How can a small helical protein grip a surface that mixes greasy side chains, exposed backbone and charges of both signs? It has to cover the nonpolar parts while finding partners for any polar groups it takes away from water. Our target is the MGS-like domain of the carbamoyl phosphate synthase large chain from Macrococcus caseolyticus, and we begin with a 63-residue minibinder.

Target sequence: LQVKDHGTVLITVADKDKAEALGLAKRFHEVGYRIMATSGTAKLLKENDIPVVEVSKIGNEFNLLDVIRDGHVQIVINTMTKGKQIERDGFQIRRDSVDNGVPCLTSLDTARALLEVIESMTFNMNQM

Starting binder: MSRREAVARAVRAALEEFVEETREERDEARRRGEDPGIDEQDYPSVDRVLAERLRSIARRAAQ

Nothing here is measured at the bench: every structure and every outcome is a computed prediction. Each trial edits the best binder so far, called the working design, and is compared with it.

## Trial 1: E40D

Problem: Is E40D expected to increase the binder's affinity for the target?

Solution: No; no change is expected, and Glu40 stays. In the binder's second helix, it rests against target Phe91. The shorter aspartate finds no lasting partner, which suggests that this contact contributes little.

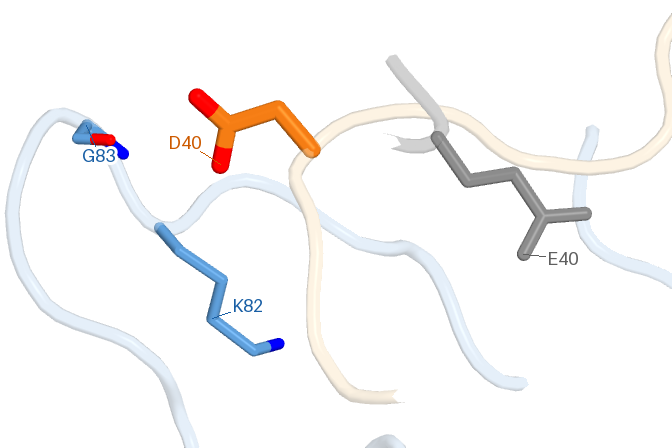
E40D near target Lys82 and Gly83, with the old binder overlaid on the new pose (old side chain gray, new orange, target residues blue). Here and below, any dashes link polar atoms that lie close in one sampled model; the discussion ignores those that don't recur across predictions.

## Trial 2: R55E

Problem: How would you characterise the binding outcome of R55E?

Solution: Predicted binding is severely impaired. Arg55, in the binder's second helix, forms salt bridges with target Asp109 and Glu116. Glutamate loses both and only grazes target Ala113, probably because these acids repel it. Arginine stays.

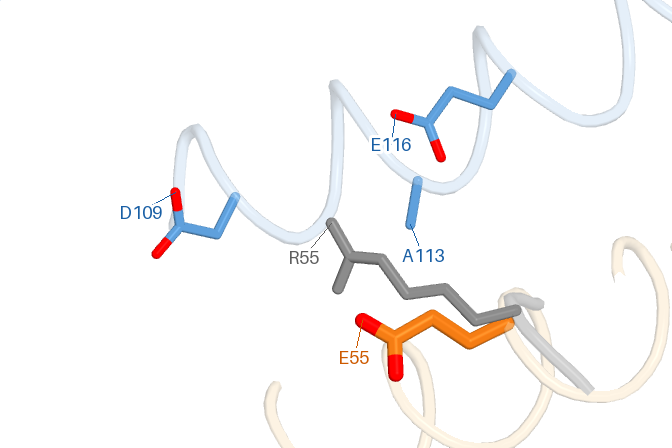
R55E beside target Asp109, Ala113 and Glu116.

## Trial 3: A8M and V19F

Problem: What affinity change is expected for A8M with V19F?

Solution: A large predicted decrease, so both are dropped. In the binder's first helix, Ala8 brushes target Met121, while Val19 sits against target Gly101 and Pro103. Bulkier replacements may crowd the interface, but the variant cannot be placed reliably, and neither edit is isolated.

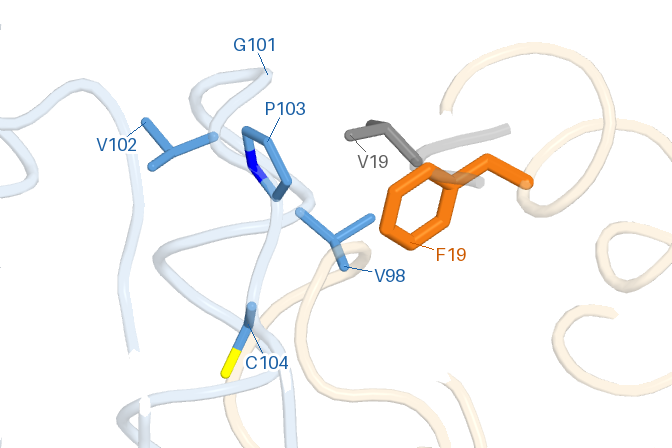
V19F overlaid on the earlier pose, near target Gly101 and Pro103.

## Trial 4: Y43E and L50S

Problem: Should Y43E with L50S increase affinity?

Solution: No; a large decrease is expected, and neither is kept. From the second helix, binder Tyr43 leans on target Arg94 and binder Leu50 on target Thr110. Smaller, more polar replacements plausibly remove needed packing, though no dependable complex emerges to show it.

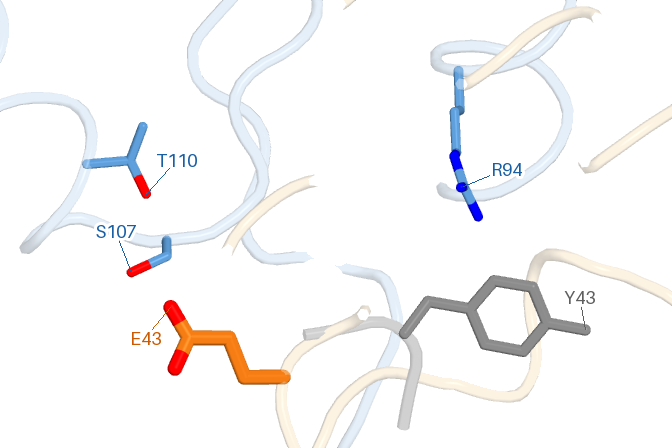
Y43E overlaid on the earlier pose, near target Arg94, Ser107 and Thr110.

## Trial 5: T22L and P36R

Problem: How does binding fare with T22L and P36R?

Solution: Predicted binding improves, and both edits enter the working design. In the first helix, Leu22 keeps threonine's contact with target Val98 and offers more nonpolar surface. In the binder's loop, Arg36 reaches target Phe91, whereas proline had no steady partner, and neighbouring Asp35 gains a salt bridge to target Arg95. Either edit, or both, could be responsible.

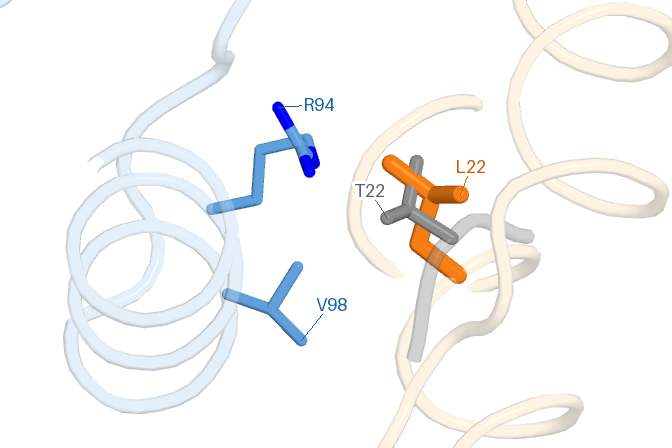
T22L beside target Arg94 and Val98.

## Trial 6: V7T

Problem: What is the expected affinity change for V7T?

Solution: None to speak of is predicted, so Val7 stays. Threonine resembles valine in shape and preserves the first helix's contact with target Met121, apparently accommodating its hydroxyl at little cost.

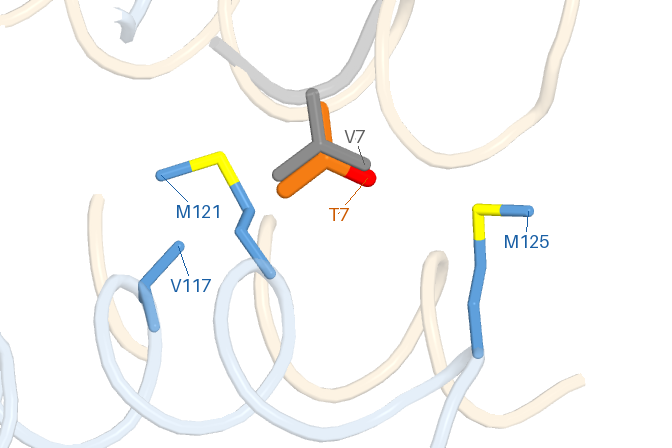
V7T near target Val117, Met121 and Met125.

## Trial 7: F18G and R30E

Problem: Is F18G with R30E expected to raise affinity?

Solution: No; a steep decrease is expected, and both are discarded. In the binder's first helix, Phe18 covers target Pro103, Cys104 and Leu105, while Arg30 pairs with target Asp99. Glycine removes the ring and can loosen a helix; glutamate reverses the charge. Either might explain why the variant has no convincing placement.

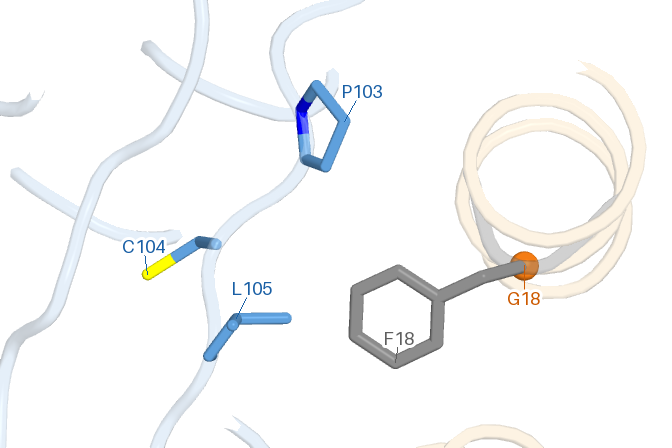
F18G beside target Pro103, Cys104 and Leu105.

## Trial 8: R3K and V19A

Problem: What is the binding outcome of R3K with V19A?

Solution: Modelled binding is greatly impaired, so neither is kept. Both first-helix positions disengage: binder residue 3 from target Met125, and residue 19 from target Gly101 and Pro103. Alanine may be too short to reach, but this trial cannot separate the two losses.

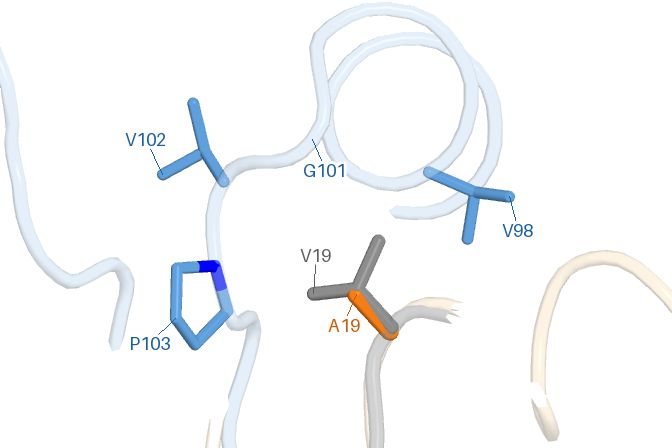
V19A near target Val98, Gly101 and Pro103.

## Trial 9: I38H

Problem: What affinity change should we expect from I38H?

Solution: A large computed decrease, so Ile38 stays. This binder loop residue nestles against target Val98, whereas histidine merely skims target Glu87 and Arg94. Binder Arg23, Asp35 and Tyr43 also lose hydrogen bonds, suggesting that the nonpolar isoleucine helps position its surroundings.

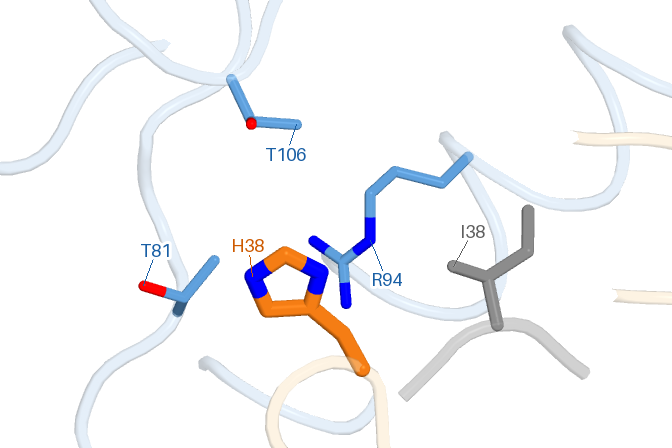
I38H near target Thr81, Arg94 and Thr106, with the old binder overlaid on the new pose.

## Trial 10: D47E

Problem: Is D47E expected to increase affinity?

Solution: Yes, an increase is expected, and the edit is kept. Asp47, in the binder's second helix, already hydrogen-bonds to target Thr106 and Thr110. Glutamate retains those bonds, adds one to the backbone of target Ser107, and lies against target Leu105 and Thr106. Its extra methylene probably brings the carboxylate within better reach of the backbone.

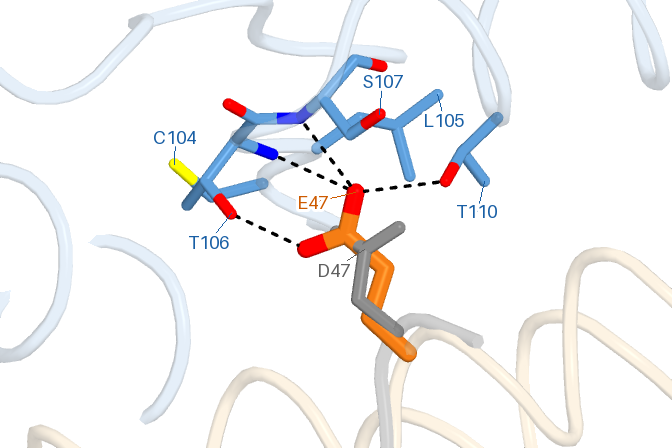
D47E among target Leu105, Thr106, Ser107 and Thr110.

## Trial 11: R3K

Problem: How would you characterise binding after R3K alone?

Solution: Predicted binding is essentially unchanged, and Arg3 stays. Here lysine, also long and positive, maintains the contact with target Met125. That points toward V19A as the trouble in trial 8, although the working design has since changed.

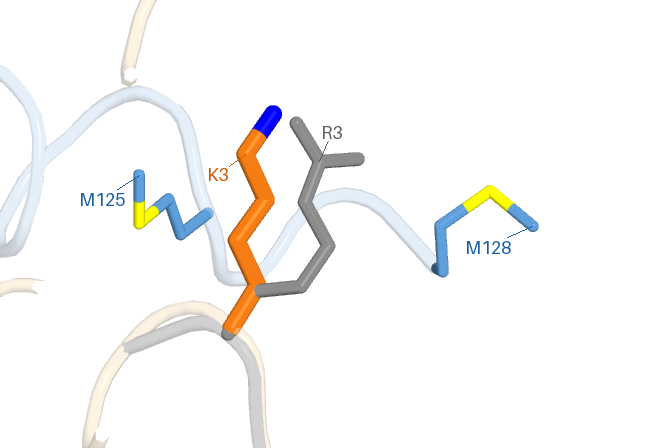
R3K near target Met125 and Met128.

## Trial 12: L15Y and A58Q

Problem: What affinity change is expected for L15Y with A58Q?

Solution: A large predicted decrease, and both are dropped. In the first helix, Tyr15 still touches target Pro103 and adds target Leu1; in the second, Gln58 adds a hydrogen bond to target Ser120. But binder Phe18 loses target Pro103 and Cys104, and binder Val11 loses target Val117. Bulk at either position may displace more valuable packing.

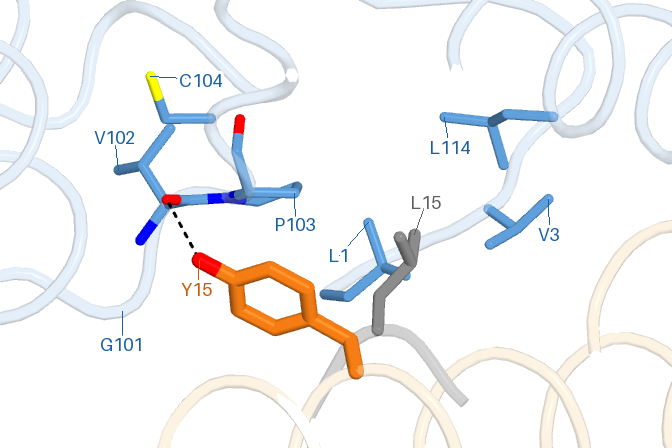
L15Y near target Leu1, Pro103 and Cys104.

## Trial 13: V19L

Problem: Should V19L increase affinity?

Solution: No; no real change is expected, so Val19 stays. Leucine still meets target Gly101 and Pro103, although binder Arg23 loses its hydrogen bonds to the target backbone. A medium aliphatic side chain seems sufficient here.

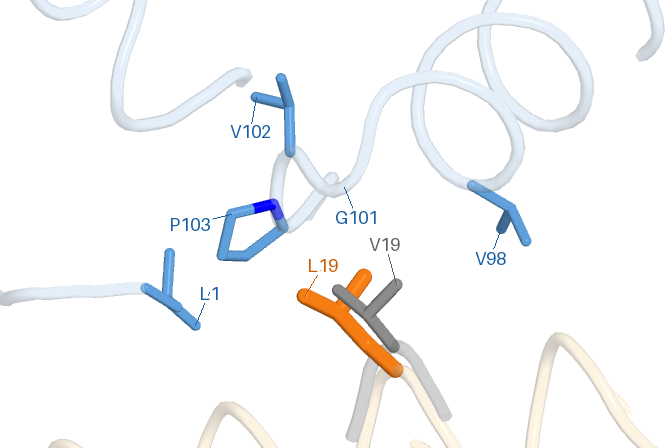
V19L beside target Gly101 and Pro103.

## Trial 14: L50N and R55K

Problem: How does binding fare with L50N and R55K?

Solution: Predicted binding is badly impaired, and neither is kept. Binder Leu50 normally rests on target Thr110, and binder Arg55 pairs with target Asp109; the variant's position is uncertain. Lysine preserves the charge, so suspicion falls on making position 50 polar, as in trial 4, but neither trial isolates that change.

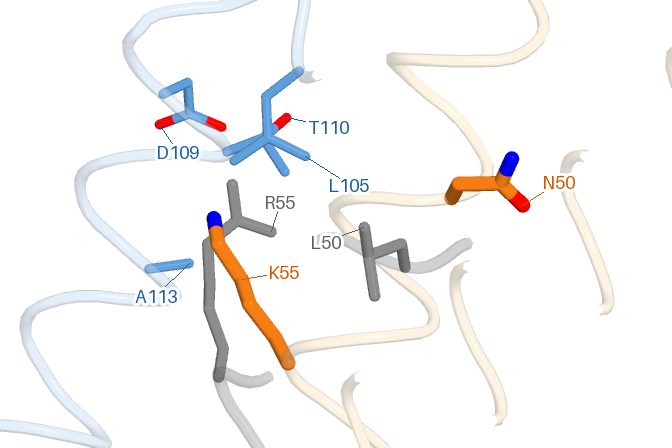
L50N and R55K overlaid on the earlier pose, near target Asp109 and Thr110.

## Trial 15: V11L and P44Q

Problem: What is the expected affinity change for V11L with P44Q?

Solution: A predicted increase, and both join the working design. In the first helix, Leu11 keeps valine's contact with target Val117 and extends to target Leu114. In the second, Gln44 replaces an unengaged proline and meets target Met80, as binder Tyr43 now does too. Fuller packing at either site could explain the gain.

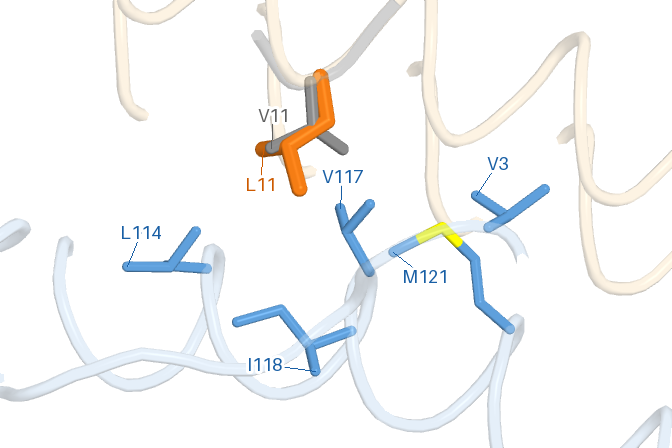
V11L beside target Leu114, Val117 and Ile118.

## Trial 16: D39I and E47K

Problem: Is D39I with E47K expected to raise affinity?

Solution: No; a large decrease is expected, and both are discarded. Binder Asp39, in the loop, has no lasting target contact, whereas binder Glu47 hydrogen-bonds to target Thr106, Ser107 and Thr110. Lysine cannot accept those bonds, making it the likelier cause, though the variant yields no trustworthy complex.

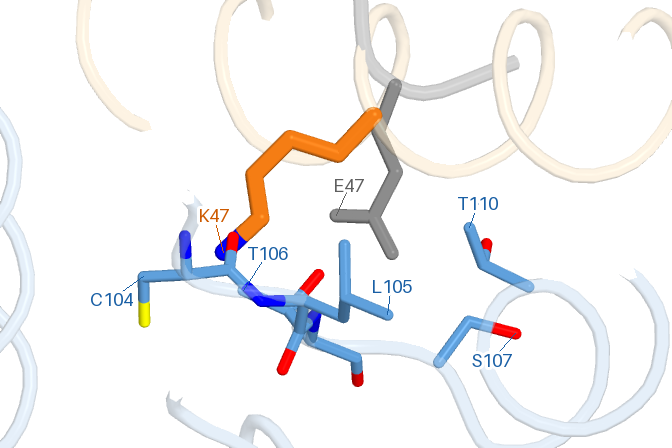
E47K overlaid on the earlier pose, near target Thr106, Ser107 and Thr110.

## Trial 17: D39V and E40N

Problem: What is the binding outcome of D39V with E40N?

Solution: Modelled binding is about the same, so neither is adopted. Binder residue 39 stays unengaged. Asn40 still touches target Met80, removes a negative charge near target Glu87 and hydrogen-bonds to target Arg94. The contacts do not explain why this brings no gain.

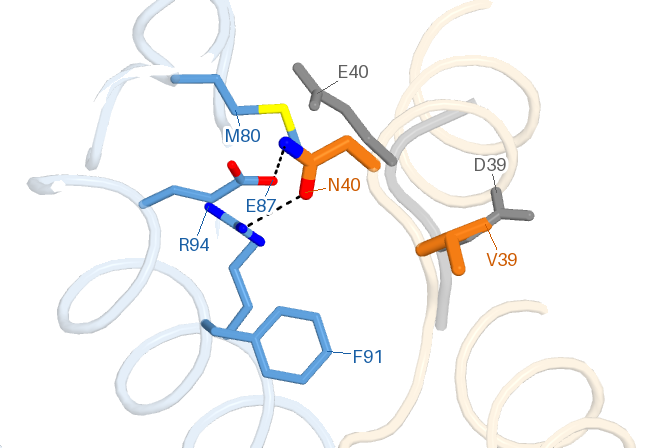
D39V and E40N with target Met80, Glu87 and Arg94.

## Trial 18: Y43R and E47A

Problem: What affinity change should we expect from Y43R with E47A?

Solution: A large computed decrease, and neither is kept. Binder Tyr43 lies against target Met80, Arg94 and Thr106 and hydrogen-bonds to the backbone of target Cys104. Arginine would bring like charge near target Arg94, while alanine removes the carboxylate at 47. Either could explain why no reliable bound arrangement appears.

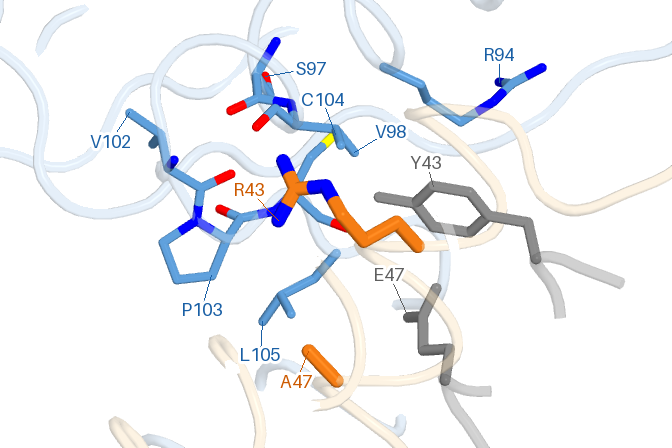
Y43R and E47A overlaid on the earlier pose, with target Arg94, Cys104 and Leu105.

## What the target asks of a binder

The best design carries V11L, T22L, P36R, P44Q and D47E, and is predicted to bind far better than the start, with a confidently modelled interface.

Final binder: MSRREAVARALRAALEEFVEELREERDEARRRGEDRGIDEQDYQSVERVLAERLRSIARRAAQ

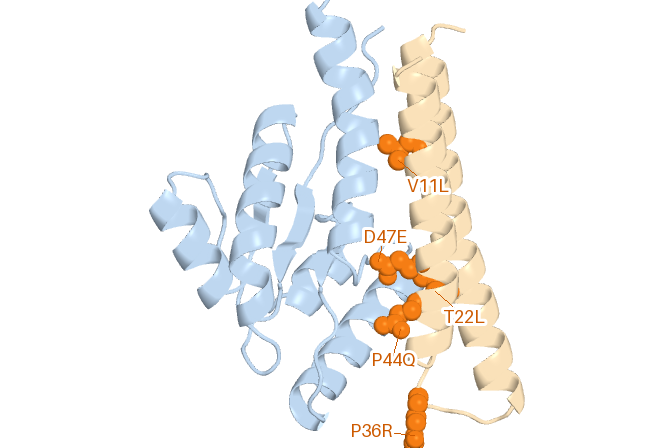
The final complex, with the target pale blue, the binder pale orange and the changed side chains as orange spheres.

The predictions favor a nonpolar face along the binder's first helix: Leu11 against target Leu114 and Val117; Leu15, Phe18 and valine or leucine at 19 around target Pro103; and Leu22 against target Val98. In the loop, they prefer isoleucine to histidine at 38. Arg36 arrives with a gain, but its contact does not persist in the final model.

On the second helix, they favor Glu47, an acid long enough to reach the backbone of target Thr106 and Ser107, and the only improvement traced to a single edit. Paired edits lend less direct support to binder Tyr43 and Gln44 beside target Met80, and to Leu50 against target Thr110.

They disfavor an acid at binder position 55 and, judging from pairs, loss of the acid at 47, a polar residue at 50, or marked changes of size around target Pro103. Binder positions 3, 7, 39 and 40 appear more forgiving.